Q: What is the starting design, and how does it sit on its target?

A: It is an 87-residue minibinder against a GDSL-type esterase/lipase family protein from Lactococcus, possibly a single domain of it.

Target: MVLHGINGDDTYGGLLRLKYVLEEEADLNFIFFGANDASPYHLIRPAEFRENLLKMISQLGVERTVLITPPFYNDDEPTHYSKLSEVELFREVILNLGKEKSLKVIDIFQIMKSSENPKNLLRADGLHFTSRAYELLVREILSVIKNP

Starting binder: QNDWEEFYRMLQELIQEEAKNNKNADLLNRKITIIGAPESPHPLPRRRREEEEDDEDEEEEAEERRRIRRERREELEEEEEDEEEEQ

Everything said here about structures and binding comes from computational prediction, not measurement. The binder's first helix lies against the target's Met1, Leu3 and the helix bearing Tyr134, Val138 and Ile141. A binder strand, Ile32 to Gly36, pairs backbone to backbone with two target segments, Val2 to Ile6 and Leu28 to Phe32. The loop that follows runs past the target's Asn36, Leu127 and His128.

Q: What happens with I35Y/E81Q?

A: The calculation has no real preference between this mutant and the starting design, which remains the parent. In the binder's strand, Ile35 touches the target's His4, Gly14, Val21, Ile31 and Phe33. Tyrosine gives up His4 and Ile31, but reaches Leu18, Met56 and Leu60 and hydrogen-bonds to the Gly14 backbone. Strand pairing survives, so this may be an even trade. Binder position 81 has no lasting target contact with either side chain.

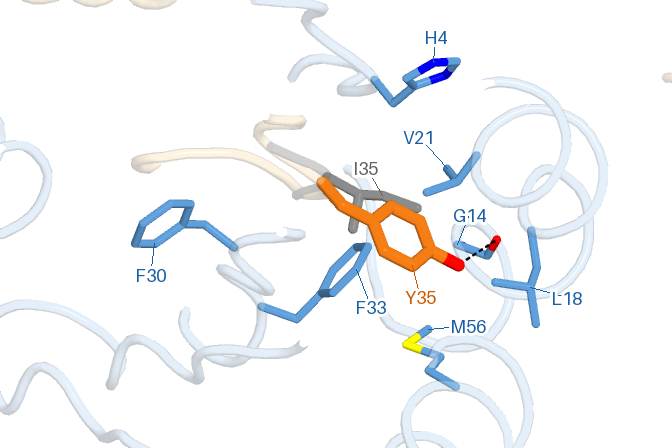
I35Y near the target's Gly14, Leu18, Val21 and Met56, with the old side chain in gray, the new one in orange and target residues in blue. The close-ups each come from a single predicted structure, whose polar contacts are dashed; only those that persist from model to model count as bonds in the text.

Q: And P38F, just past the strand?

A: It is predicted to strengthen binding and becomes the parent. The binder's Pro38 touches only the target's Phe32. Phenylalanine keeps that contact and adds Phe129, Tyr134 and Leu137, while its backbone hydrogen-bonds to Gly8 and Asn36 as the pose shifts. The ring probably fills a hydrophobic patch beyond proline's reach, and the change also frees a backbone NH, which proline lacks.

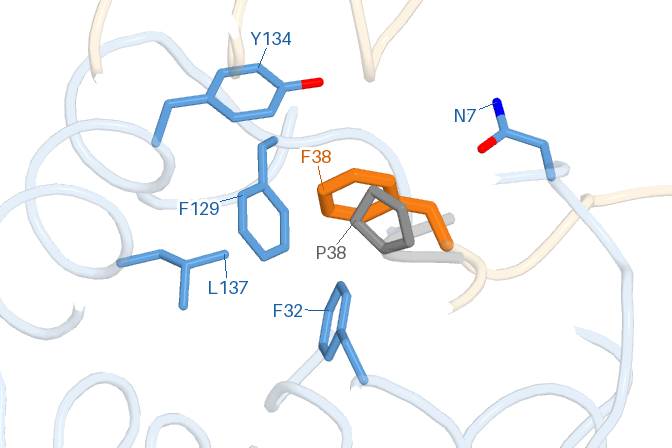
P38F among the target's Phe32, Phe129, Tyr134 and Leu137.

Q: What about its neighbor, with E39A?

A: The calculation favors it, so it is carried forward. In the parent, the binder's Glu39 lies against the target's Ala35, His80 and Leu127 and hydrogen-bonds to His80 and Ser82. Alanine touches just Tyr73. Losing contacts does not explain a gain, but those hydrogen bonds may not repay the cost of stripping water from a carboxylate.

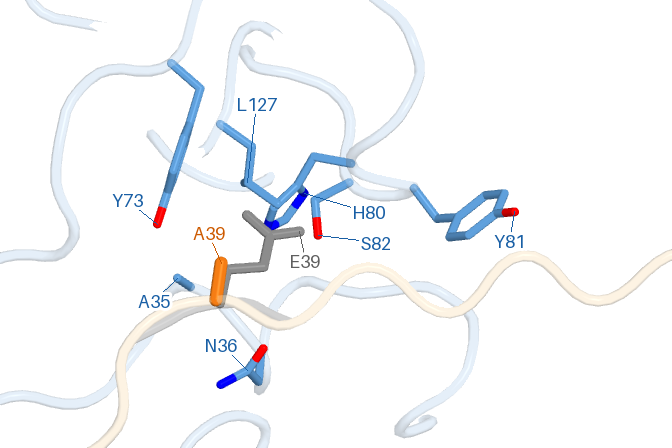
E39A with the target's Ala35, Tyr73, His80, Ser82 and Leu127.

Q: How does A37F fare?

A: It is predicted to weaken binding and is dropped. The binder's Ala37, at the strand's exit, fits against the target's Asp9 and Phe33. Phenylalanine leaves both and leans on Phe32 instead. The binder's Trp4 loses its own contact with that residue, and its Phe38 loses the backbone bonds to the target's Gly8 and Asn36. The extra bulk seems to unsettle its neighbors.

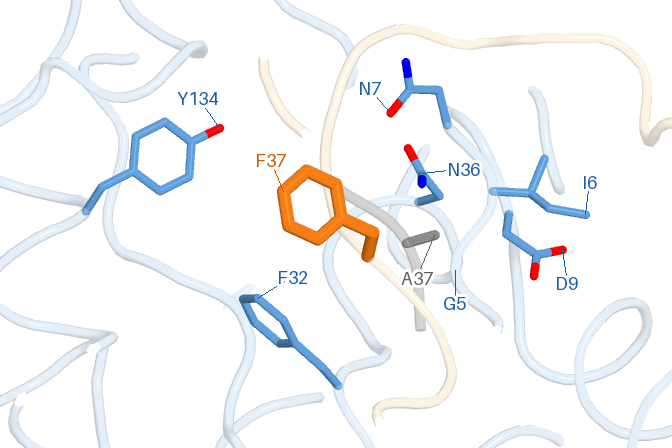
A37F near the target's Asp9, Phe32 and Asn36.

Q: What does W4Q do in the first helix?

A: This mutant is disfavored by the calculation, and the parent stands. The binder's Trp4 covers the target's Leu3, Gly5 and Phe32 and hydrogen-bonds to Asn7. Glutamine keeps most of that and adds a bond to the Gly5 backbone, but loses Phe32. An added polar bond apparently cannot replace the broad aromatic surface.

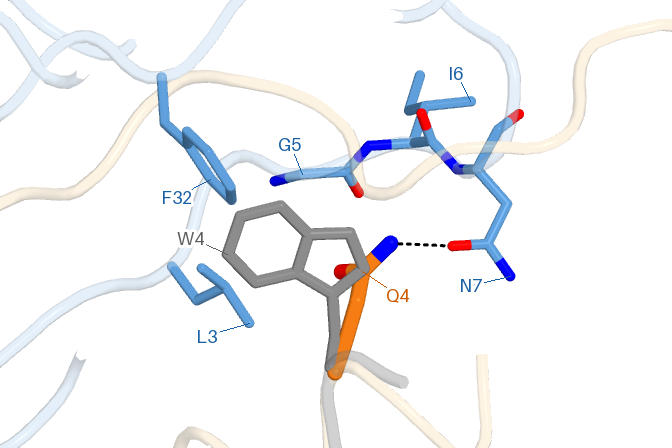
W4Q beside the target's Leu3, Gly5, Asn7 and Phe32.

Q: And R66Q, in the third helix?

A: Predicted binding is essentially unchanged, so Arg66 stays. Neither side chain holds a contact with the target, which fits the lack of effect.

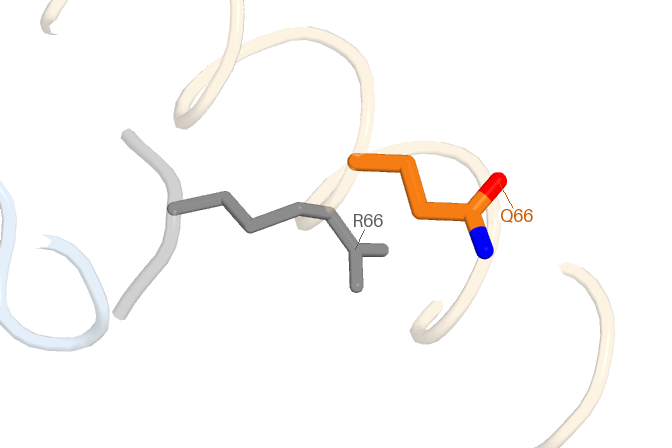
R66Q, with the old binder overlaid on the new pose and no target residue near enough to draw.

Q: What about R69Y, a turn along?

A: It comes out level with the parent and is not kept. The binder's Arg69 hydrogen-bonds to the backbone of the target's His42, whereas tyrosine rests against Tyr41 and His42. One peripheral contact seems about as good as the other.

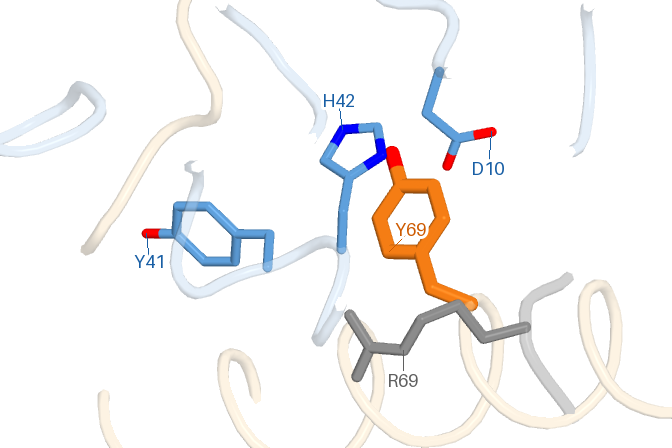
R69Y by the target's Tyr41 and His42, with the old binder overlaid on the new pose.

Q: How does P45L do?

A: The calculation is indifferent, and the parent is retained. The binder's Pro45, in the long loop, has no persistent target contact. Leucine reaches the target's Tyr41, but that touch evidently adds little.

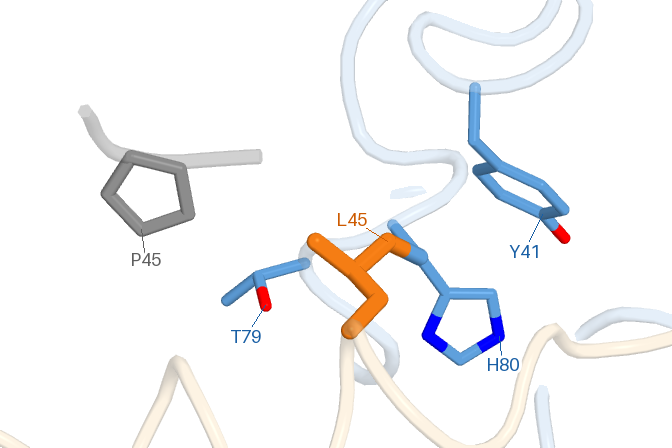
P45L near the target's Tyr41, Thr79 and His80, with the old binder overlaid on the new pose.

Q: What comes of R73K?

A: No appreciable change in binding is predicted, so it is set aside. Arg73, in the binder's third helix, forms a salt bridge with the target's Glu48. Lysine keeps the charge but loses the bridge, lying against the target's Tyr12 instead.

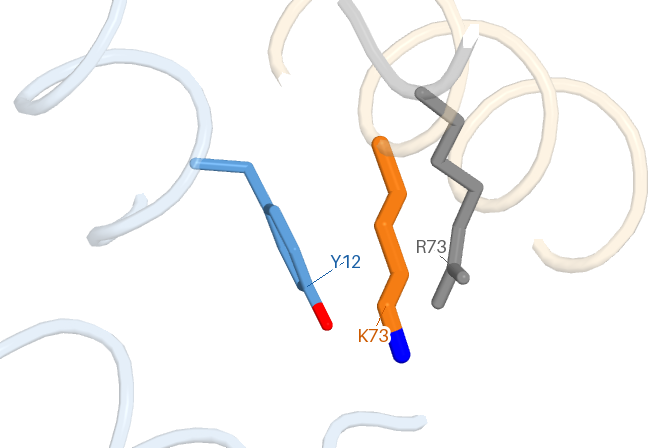
R73K beside the target's Tyr12, with the old binder overlaid on the new pose.

Q: And R73S at the same position?

A: This too is neither favored nor disfavored, and the parent is unchanged. Serine loses the bridge to the target's Glu48 and gains nothing in its place. Together, the two mutants suggest that the bridge contributes little, as is common for ion pairs exposed to water.

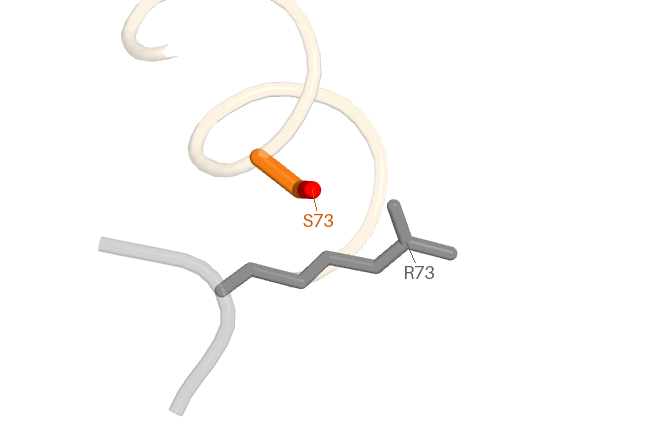
R73S, with the old binder overlaid on the new pose and no target residue within drawing range.

Q: What happens with A37E?

A: Binding is predicted to weaken, so alanine stays. Glutamate lies along the target's Ile6 to Asp9 and hydrogen-bonds to the backbones of Asn7 and Gly8. However, alanine's contact with the target's Phe33 goes, and the binder's Trp4 loses its hold on the target's Asn7 and Phe32. A negative charge beside Asp9 may hurt, but since phenylalanine is also disfavored here, size is the likelier shared cause.

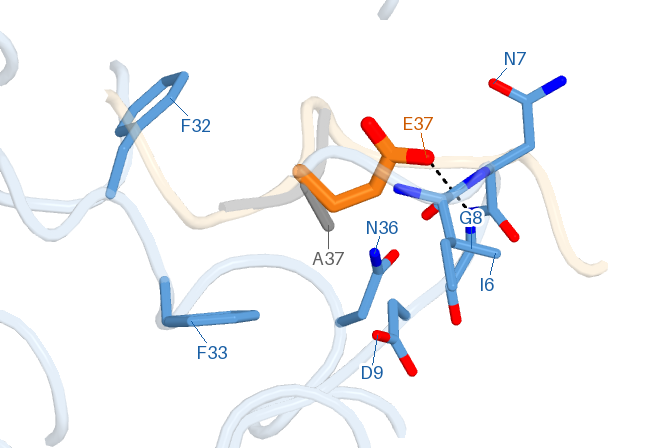
A37E along the target's Ile6, Asn7, Gly8 and Asp9.

Q: What about K31R, just before the strand?

A: The prediction barely moves, and lysine is retained. The binder's Lys31 makes a salt bridge and a backbone contact with the target's Glu24. Arginine trades these for a hydrogen bond to the Glu25 backbone. Both keep the main-chain bonds to the target's Asp27 and Leu28, which may matter more than the side chain's partner.

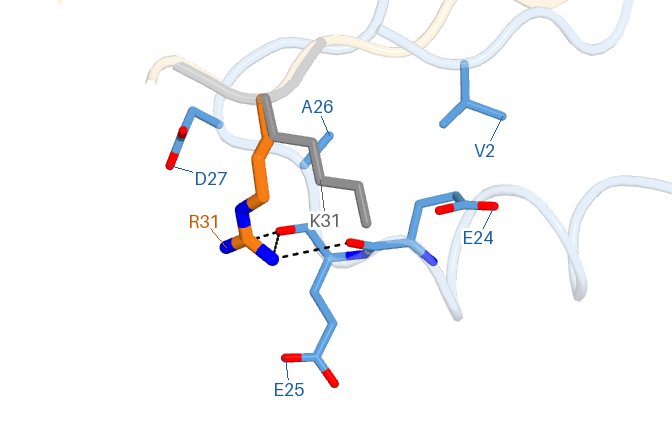
K31R near the target's Glu24, Glu25, Ala26 and Asp27.

Q: And G36I, within the strand?

A: It is strongly disfavored by the calculation and is discarded. The binder's Gly36 pairs with the backbones of the target's His4 and Ile6. Isoleucine keeps those bonds but pushes a branched side chain against the target's Leu3 and Phe32. The binder's Trp4 loses the target's Phe32, and its Ile32 loses the target's Met1. Glycine probably leaves room that the surrounding side chains need.

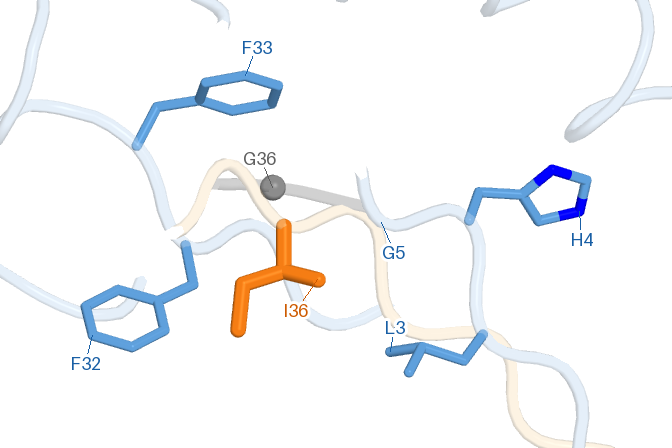
G36I against the target's Leu3, His4 and Phe32.

Q: How does L14A/L76Y fare?

A: The pair is predicted to strengthen binding and becomes the parent. In the binder's first helix, Leu14 rests on the target's Val138 and Arg139, while alanine only grazes Val138 and Leu142. The binder's Ile15 now reaches the target's Ile145. In the third helix, Leu76 has no lasting target contact, but tyrosine meets the target's Leu16. A resettled first helix or the new aromatic contact could be responsible, and no mutant separates them.

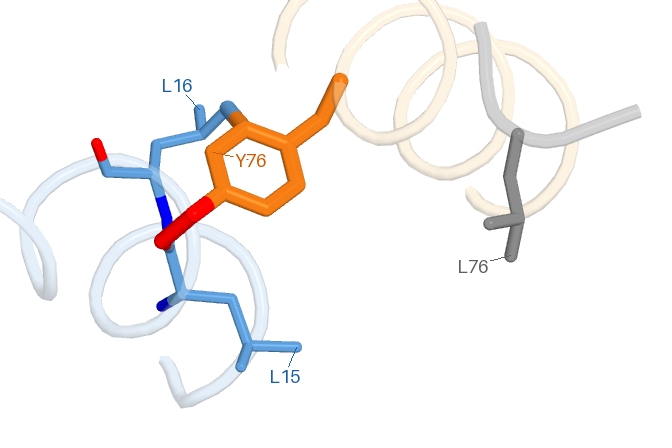
L76Y near the target's Leu15 and Leu16, with the old binder overlaid on the new pose.

Q: What does L44I do?

A: It makes no clear difference to predicted binding and is not adopted. The binder's Leu44 touches the target's His80 and makes a backbone hydrogen bond to Tyr41. Isoleucine touches the target's Gly8 instead. Such an easy change of partners suggests a loosely held stretch of loop.

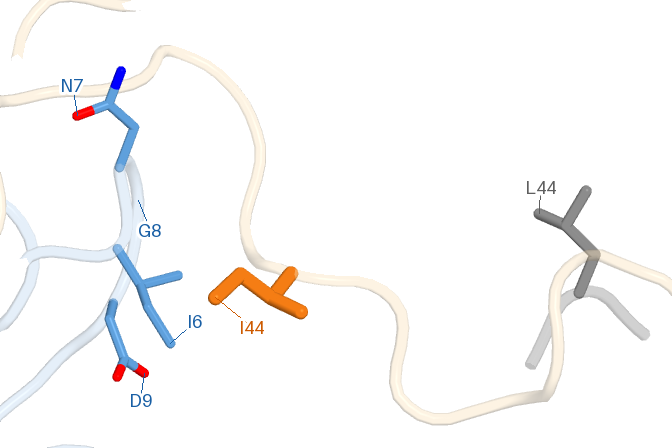
L44I near the target's Asn7, Gly8 and Asp9, with the old binder overlaid on the new pose.

Q: And F7L, in the first helix?

A: This substitution is favored by the calculation and is kept. The binder's Phe7 contacts the target's Tyr134, Leu137, Val138 and Ile141, whereas leucine contacts Leu3 and Leu137. Elsewhere, the binder's Ile35 gains the target's Leu18, and its Phe38 gains the target's Asn7. The contacts alone do not settle why this helps, though a smaller hydrophobic side chain may let helix and strand seat better together.

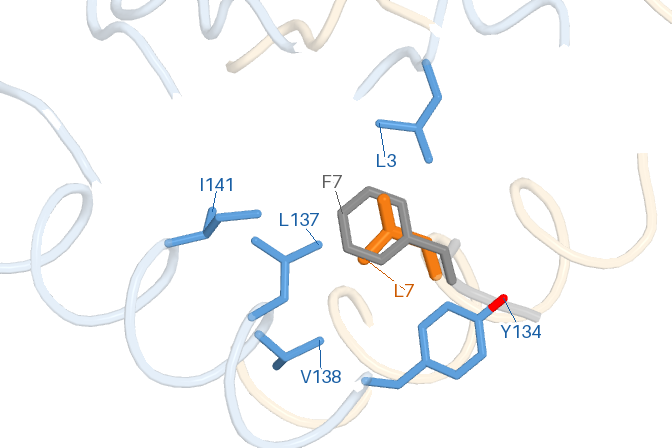
F7L among the target's Leu3, Tyr134, Leu137, Val138 and Ile141.

Q: Which design is best overall?

A: The one carrying F7L/L14A/P38F/E39A/L76Y. It is strongly favored over the starting design, and its interface is predicted with confidence.

Final binder: QNDWEELYRMLQEAIQEEAKNNKNADLLNRKITIIGAFASPHPLPRRRREEEEDDEDEEEEAEERRRIRRERREEYEEEEEDEEEEQ

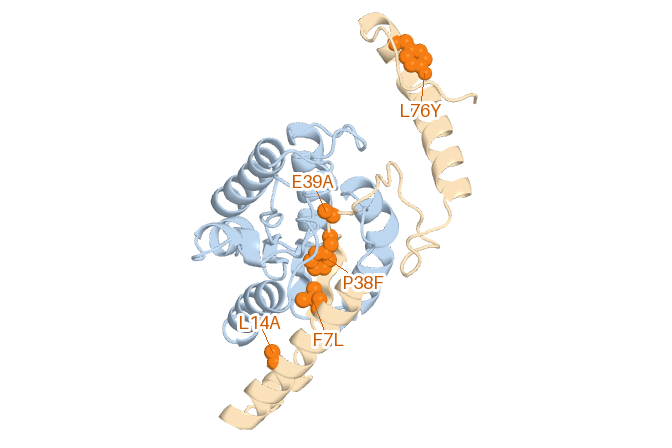
The whole final complex, with the target in pale blue, the binder in pale orange and the side chains that differ from the start as orange spheres.

Q: What does this target want from a binder?

A: The predictions favor a strand at binder positions 32 to 36 that pairs with the target's backbone, flanked by a helix offering hydrophobic side chains. In that helix, tryptophan suits position 4 and leucine is preferred to phenylalanine at 7, while Tyr8, Met10 and Leu11 cover more of the target's surface. At the strand's end, they favor glycine at 36, alanine at 37, phenylalanine at 38 facing the target's Phe32, Phe129 and Tyr134, and alanine over glutamate at 39. Alanine at 14 and tyrosine at 76 are supported only as a pair.

The predictions argue against bulk at 36 or 37 and against glutamine at 4. Each such mutant loses the contact between the binder's Trp4 and the target's Phe32, so that contact looks worth protecting. The substitutions tried at binder positions 31, 35, 44, 45, 66, 69, 73 and 81 change little, suggesting that fit where helix, strand and loop meet counts for more than extra contacts at the edge.